# Shaping an antibody interface against a Clostridium DUF1659 protein

The target is a DUF1659 domain-containing protein from Clostridium.

Target sequence: MAATADKFKTSLILEYSIGQNEDGKDIIRRQKFSSIKIDALDDDLFQIANAFSPLLEHEVISLKKQDDSVILDY

Starting antibody Fv, numbered sequentially along each chain: VH: QVQLVQSGAEVKKPGSSVKVSCKASGGNFRYYAYSWVRQAPGQGLEWMGGIIPVLGIINYAQKFQGRVTITADESTSTAYMELSSLRSEDTAVYYCARSDIILQAFDFWGQGTLVTVSS VL: DIQMTQSPSSLSASVGDRVTITCRASQSISYDLNWYQQKPGKAPKLLIYAASKLASGVPSRFSGSGSGTDFTLTISSLQPEDFATYYCQQDGDEPHTFGQGTKVEIK

Co-folded model of the target and the binder:
Amino acid sequence: MAATADKFKTSLILEYSIGQNEDGKDIIRRQKFSSIKIDALDDDLFQIANAFSPLLEHEVISLKKQDDSVILDY
Amino acid sequence: QVQLVQSGAEVKKPGSSVKVSCKASGGNFRYYAYSWVRQAPGQGLEWMGGIIPVLGIINYAQKFQGRVTITADESTSTAYMELSSLRSEDTAVYYCARSDIILQAFDFWGQGTLVTVSS
Amino acid sequence: DIQMTQSPSSLSASVGDRVTITCRASQSISYDLNWYQQKPGKAPKLLIYAASKLASGVPSRFSGSGSGTDFTLTISSLQPEDFATYYCQQDGDEPHTFGQGTKVEIK
């Protein structure tokens, strides 16, 4: 008997450094986008790391994809 | 250079719908967030919702849920906002604004589209 | 919704004056605060992001400070082109709410 995993949700998790505040402390921002396109290409998701505003200063710390699947039928 | 160009002013009757376009140039359209922000005459700024094309994500402010539809056409690099069941209090300038995906700091704005709702 | 309250609602100042505008959030928003300048008939222009970071191309006389609930925009020496309305905006939670604005007028 064999189980299958059916992907039903993909999330994108981004962590950015925005440089330092007025006190010299690092500003770190984290964003989770739940329920992105199941079929989003990894190359497209990676390009997000290069698509920054020319007016802003930030650096990607991490880019993670999380897939949730249901395990069906034994 | 990044530029957002919006469709022209509209005069609408109560109960009708309006669809405003926002054509982006000077960047890779699908990798940014596009938001709609309105400003009634003499009033402040109000976020309505936004879209992130590469992620397939659309979010609406609860106040507009059910009346606003935000879409994007990647082939033309154009975002759209449609507001239905128009009332006189919907008279405003409607801006499209761009941000990167993690920061909702609106770095580039369209010129605005005046929508006037009167009978 | 996070309410953003600006003070003052308007002020009169002379060229060369130091101008300070405050913005208070109804709950902590960490550093997730932006400042915009808007002139009549024009779209807003980003000045400050992440509470204190100057957007590229914005004059160094503009600065931002604060975190949590209390934030300040400062213009160190007001110039003729700085007479405008200024808005704060939080981007930490949806909806991304704006302050009601502060109009800076010539004295």

Nothing here rests on a binding measurement: every structure and every effect is predicted.

## The heavy-chain loops and light CDR1

Step 1 combines heavy p.Ala105Pro with light p.Asp32Trp, and predicted binding is improved. Heavy Pro105 rests on target Leu56, which alanine only grazes. Light Trp32 trades a salt bridge with target Arg29 for packing against target Ile18, Ile27 and Arg29. Either gain in nonpolar contact could be responsible. This variant becomes the parent, the best design so far, on which further swaps are made.

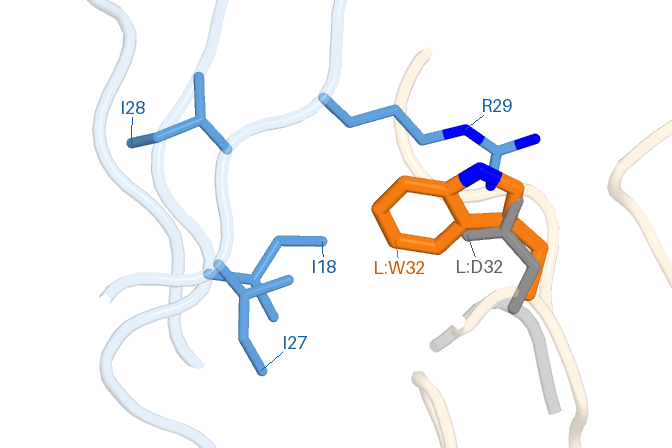
Light p.Asp32Trp, with the old side chain gray, the new one orange, and target Ile18, Ile27, Ile28 and Arg29 blue. These views use one predicted model apiece and draw its polar contacts as dashes; the text follows the consensus of the predictions, so the two can differ.

Step 2 pairs heavy p.Leu55Arg with light p.Ala50Met, and predicted binding is far weaker. In the parent, heavy Leu55 nestles among target Leu12, Phe33, Ile36 and Ile48, while light Ala50 meets target Ile18. The variant cannot be placed reliably. A buried charge or a crowded methionine might explain this, and neither swap is kept.

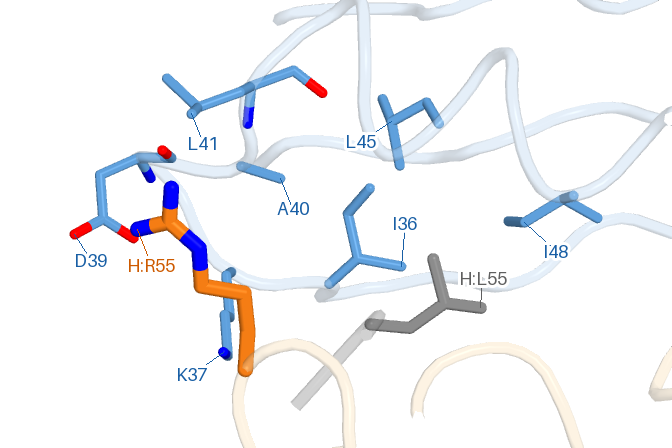
Heavy p.Leu55Arg, overlaid on the parent's pose, near target Ile36, Lys37, Leu45 and Ile48.

Step 3, heavy p.Arg30Tyr, is expected to help. The arginine forms a salt bridge with target Asp44 but lies near the positive target Lys37. Tyrosine packs against that aspartate and hydrogen-bonds to the lysine, probably relieving repulsion. The swap joins the parent.

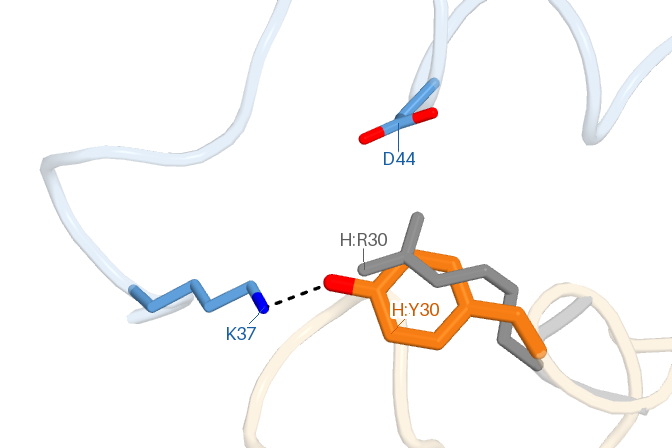
Heavy p.Arg30Tyr beside target Lys37 and Asp44.

Step 4, heavy p.Tyr32Phe, leaves predicted binding essentially unchanged. Both rings lie against target Ala51 and Phe52, so the hydroxyl's hydrogen bond to the target Phe52 backbone appears dispensable. The parent keeps tyrosine.

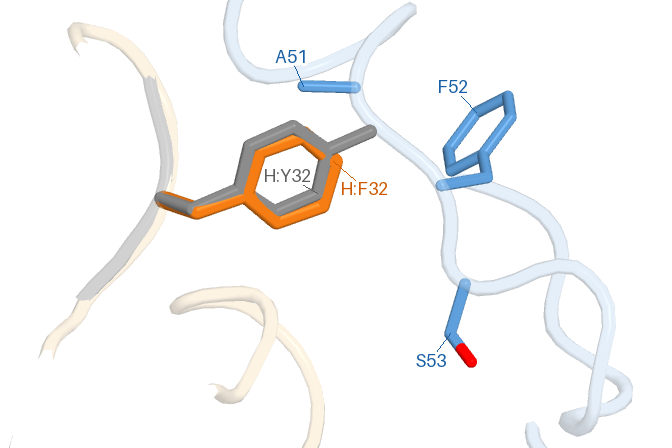
Heavy p.Tyr32Phe beside target Ala51, Phe52 and Ser53.

## Heavy CDR3 and the surrounding contacts

Step 5 introduces heavy p.Asp100Pro and heavy p.Leu103Pro, and predicted binding is stronger. Heavy Asp100 touches target Phe52 and hydrogen-bonds to the target Ser53 backbone, whereas proline packs against target Ser53 and Leu56. Heavy Pro103 keeps leucine's contacts with target Tyr16, Leu56 and His58, but not Ile18. Prolines restrict the backbone and may hold this loop in a suitable shape. Both enter the parent.

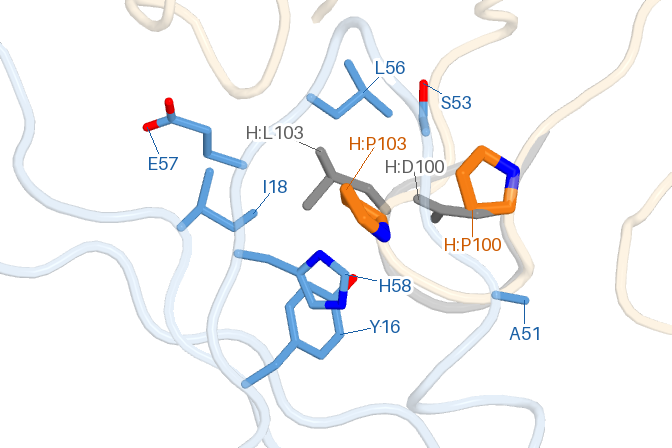
Heavy p.Leu103Pro and p.Asp100Pro with target Tyr16, Ile18, Ser53, Leu56 and His58.

Step 6, heavy p.Asp107Lys, is expected to hurt greatly. Aspartate hydrogen-bonds to target Ser53, while lysine merely brushes target Leu55. Heavy Tyr32 also loses its hold on target Phe52. A short hydrogen-bond acceptor seems to suit this site, and aspartate stays.

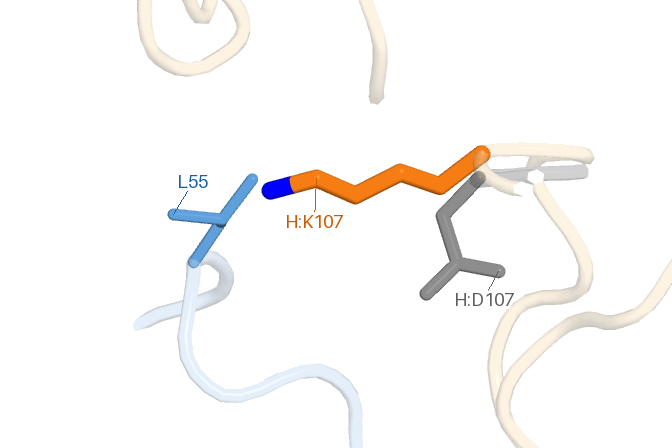
Heavy p.Asp107Lys near target Leu55, with the parent overlaid on the new pose.

In step 7, heavy p.Ile52Glu and light p.Tyr49Asp sharply reduce predicted binding. Glutamate gives up most of isoleucine's contact with target Phe33. Light Tyr49, a framework residue, covers target Ile18 and Leu56 and hydrogen-bonds to the target Glu57 backbone; aspartate offers only a hydrogen bond to target His58. Both swaps bring charge to nonpolar surfaces, so either could be costly, and both are dropped.

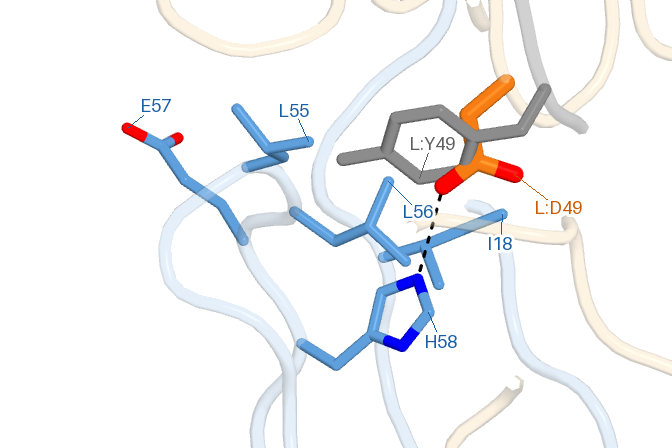
Light p.Tyr49Asp with target Ile18, Leu56, Glu57 and His58.

Step 8 makes heavy p.Tyr32Val and heavy p.Ile102His, and predicted binding is much weaker. Valine loses the ring's contacts with target Ala51 and Phe52. Heavy Ile102 packs against target Leu14, Tyr16 and His58, whereas histidine contacts and hydrogen-bonds to target Tyr16 and Gln31 in a shifted pose. The new polar bonds apparently cannot repay the lost packing, and the parent stands.

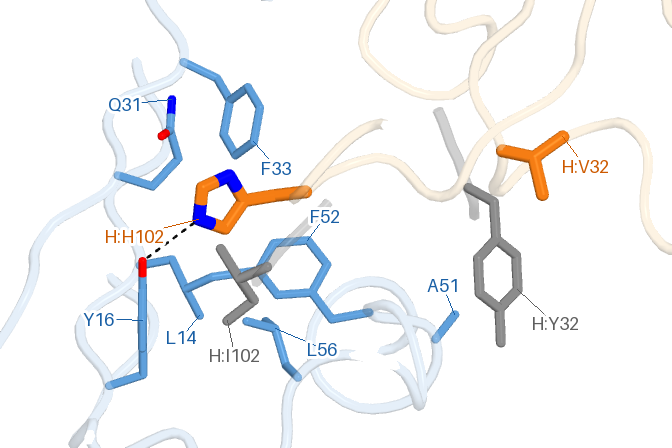
Heavy p.Ile102His and p.Tyr32Val with target Leu14, Tyr16, Gln31, Ala51 and Phe52.

## Light CDR1, heavy CDR3 and heavy CDR2

With step 9, light p.Tyr31Thr, predicted binding is greatly reduced. Tyrosine hydrogen-bonds to target Asn21 and lies against both it and target Ile27. Threonine makes no lasting contact, and neighbouring light Trp32 loses target Ile27 and Ile28. The tyrosine, which seems to support this whole patch, is retained.

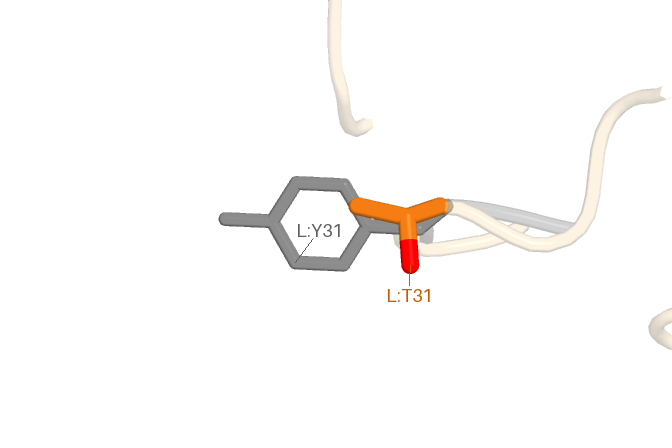
Light p.Tyr31Thr, with the parent overlaid on the new pose and no target residue near enough to draw.

Step 10, heavy p.Ile102Asn with heavy p.Asp107Ile, is expected to hurt badly. Asparagine leaves the isoleucine's site at target Leu14, Tyr16 and His58 for target Arg29, Gln31 and Phe33, hydrogen-bonding to the arginine. Heavy Ile107 exchanges the bond to target Ser53 for packing against target Leu55 and Leu56. The losses echo steps 6 and 8, though their shares cannot be separated. Neither swap is kept.

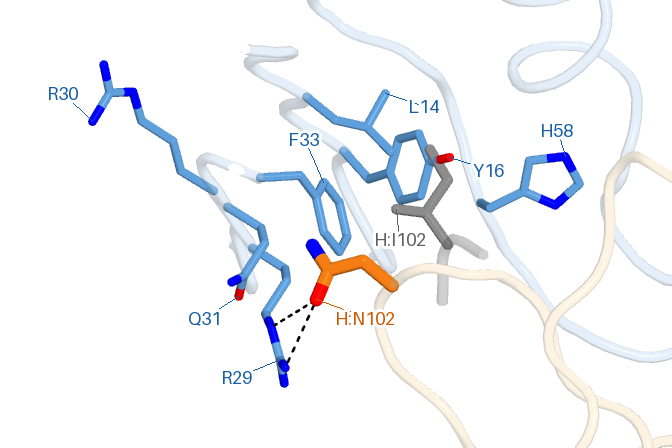
Heavy p.Ile102Asn among target Leu14, Tyr16, Arg29, Gln31, Phe33 and His58.

Step 11 joins heavy p.Pro53Ala to light p.Tyr31Phe, giving far weaker predicted binding. Heavy residue 53 only skims target Lys37 in either form. The pose moves, and light Phe31 meets target Ile18 and His58 instead of Asn21 and Ile27. The missing hydroxyl may matter, but removing proline could also loosen heavy CDR2. The parent remains.

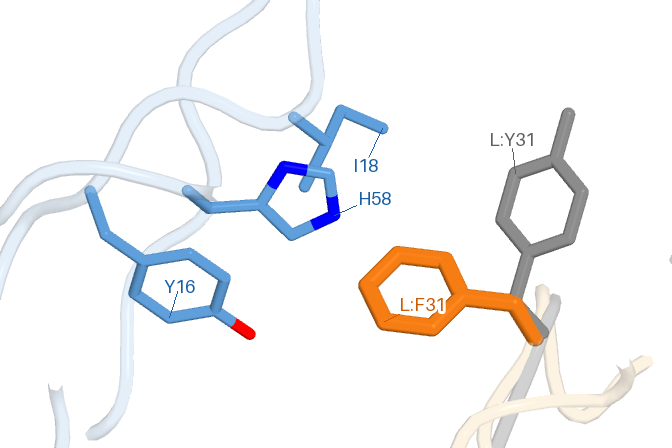
Light p.Tyr31Phe near target Tyr16, Ile18 and His58, with the parent overlaid on the new pose.

In step 12, heavy p.Leu55Pro and heavy p.Gly56Leu severely reduce predicted binding. No dependable pose emerges, so the cause is uncertain. Proline could disturb leucine's hydrophobic packing and its backbone hydrogen bond with target Lys37. Heavy Gly56 hardly reaches that lysine, but may permit a turn that larger residues resist. Both swaps are discarded.

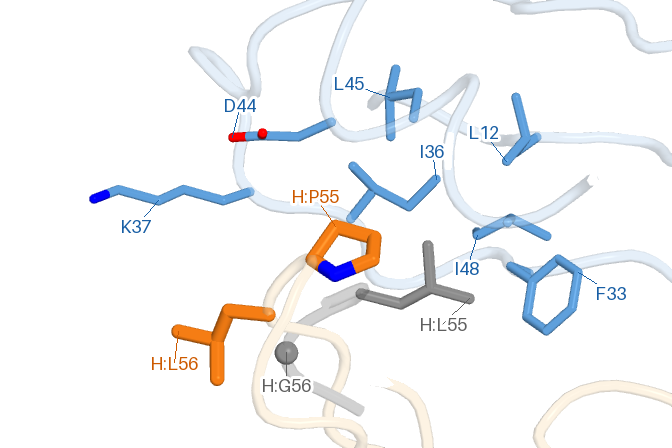
Heavy p.Leu55Pro and p.Gly56Leu with target Phe33, Ile36, Lys37 and Ile48.

## The CDR3 loops of both chains

Step 13, light p.Asp91Ala, is expected to hurt. The backbone hydrogen bond to target Arg29 survives, but the salt bridge to it disappears. That charge pair probably contributes, and the parent keeps aspartate.

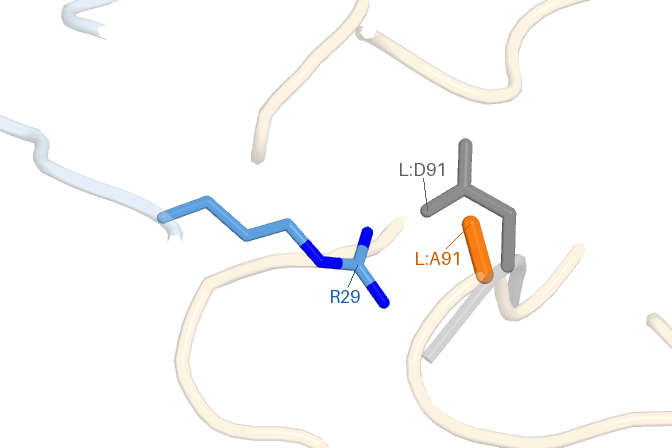
Light p.Asp91Ala beside target Arg29.

Step 14 restores two starting residues through heavy p.Pro103Leu and heavy p.Pro105Ala, and predicted binding is weaker. Leucine gains target Ile18 but loses target Tyr16 and His58, while alanine scarcely reaches target Leu56. At least one of these prolines therefore appears useful, and both stay.

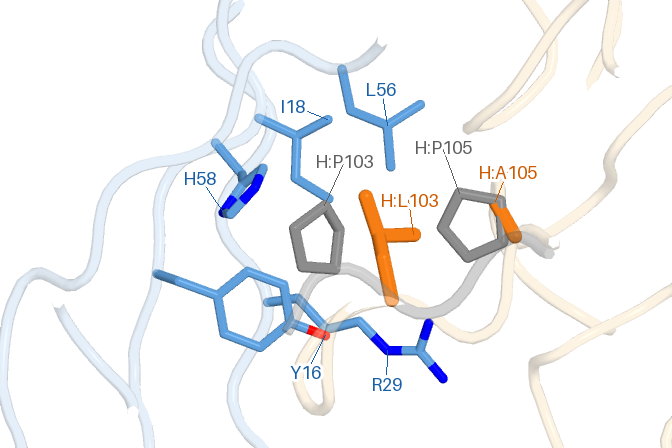
Heavy p.Pro103Leu and p.Pro105Ala with target Tyr16, Ile18, Leu56 and His58.

## The target helix and its hydrophobic neighbours

Step 15 brings heavy p.Tyr31Arg and heavy p.Gly56Ala, and predicted binding is greatly reduced. Arginine still touches target Gln47 but lacks tyrosine's packing and hydrogen bond with target Asp44, forming no salt bridge in return. Alanine presses closer to target Lys37 than glycine does, yet may strain the loop. Neither is adopted.

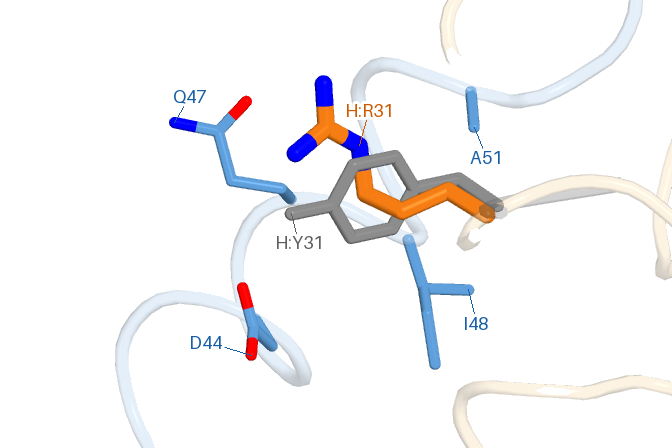
Heavy p.Tyr31Arg beside target Asp44, Gln47, Ile48 and Ala51.

Step 16, heavy p.Tyr31Lys with heavy p.Ile101Phe, makes predicted binding much weaker. Lysine likewise keeps target Gln47 and loses Asp44. Phenylalanine retains isoleucine's contacts with target Phe33 and Ile48 and adds Leu12 and Leu14. Losing heavy Tyr31 is the feature shared with step 15, although the bulkier ring may also carry a cost. The parent is kept.

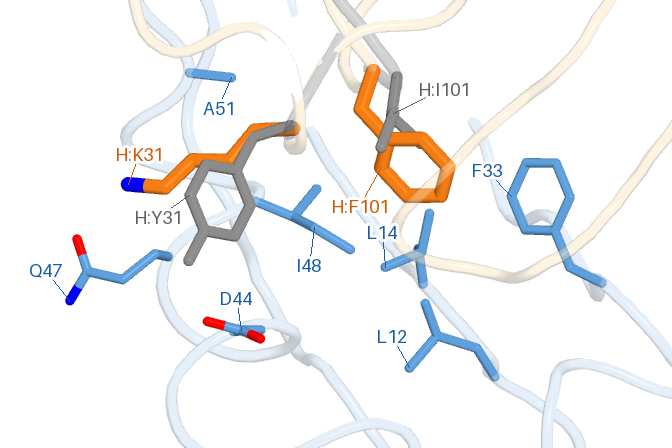
Heavy p.Ile101Phe and p.Tyr31Lys with target Leu12, Leu14, Phe33, Asp44, Gln47 and Ile48.

Step 17 combines heavy p.Leu55Glu with light p.Ser52Arg and is expected to hurt severely. The variant has no trustworthy pose. Light Ser52 lies at the fringe of target Asn21, Glu22 and Ile27, so the likelier cause is a charge replacing leucine among target Phe33, Ile36 and Ile48. The swaps are set aside.

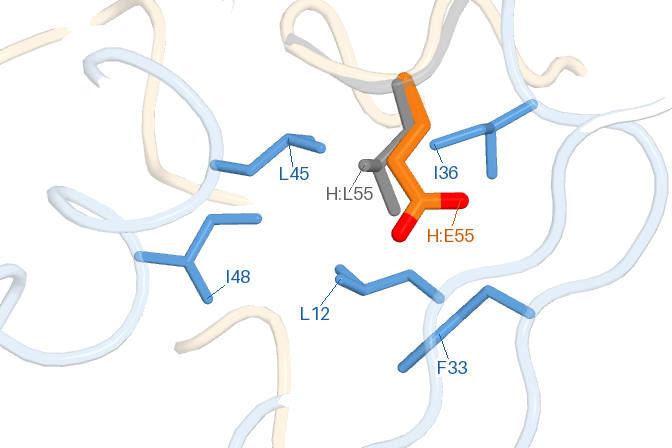
Heavy p.Leu55Glu, overlaid on the parent's pose, among target Leu12, Phe33, Ile36, Leu45 and Ile48.

## The whole interface

The best design is the parent formed in step 5, with far stronger predicted binding than the start. It carries heavy p.Arg30Tyr, p.Asp100Pro, p.Leu103Pro and p.Ala105Pro, together with light p.Asp32Trp.

Final sequence: VH: QVQLVQSGAEVKKPGSSVKVSCKASGGNFYYYAYSWVRQAPGQGLEWMGGIIPVLGIINYAQKFQGRVTITADESTSTAYMELSSLRSEDTAVYYCARSPIIPQPFDFWGQGTLVTVSS VL: DIQMTQSPSSLSASVGDRVTITCRASQSISYWLNWYQQKPGKAPKLLIYAASKLASGVPSRFSGSGSGTDFTLTISSLQPEDFATYYCQQDGDEPHTFGQGTKVEIK

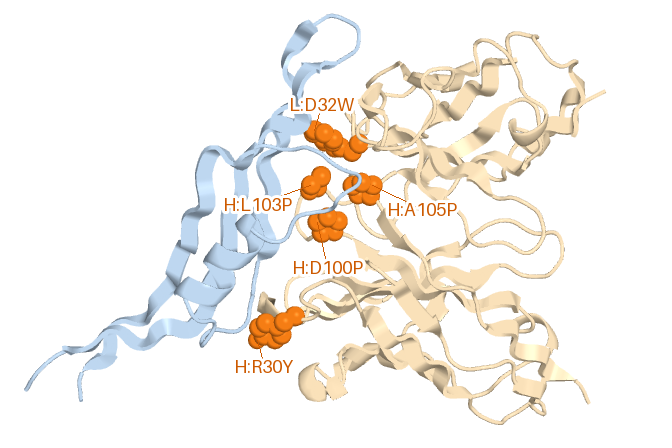
The final complex, with the target pale blue, the binder pale orange and side chains that differ from the start as orange spheres.

The predictions favor a hydrophobic core. Heavy Ile52, Leu55 and Ile101 cover the patch around target Phe33, while heavy Ile102 and a proline-rich heavy CDR3 meet target Tyr16, Leu56 and His58. Aromatic rings extend this surface: heavy residue 32, as tyrosine or phenylalanine, on target Ala51 and Phe52; light Trp32 on target Ile27 to Arg29; and light Tyr49 on target Ile18 and Leu56.

Around the core, single swaps support tyrosine over arginine at heavy 30 near target Lys37, aspartate at heavy 107 for target Ser53, tyrosine at light 31 for target Asn21, and aspartate at light 91 for target Arg29. Paired swaps suggest, less firmly, keeping heavy Tyr31 against target Asp44 and glycine at heavy 56. The predictions disfavor charged or polar residues at the hydrophobic contacts, small replacements for the contacting rings, and changes likely to reshape the heavy CDR2 backbone.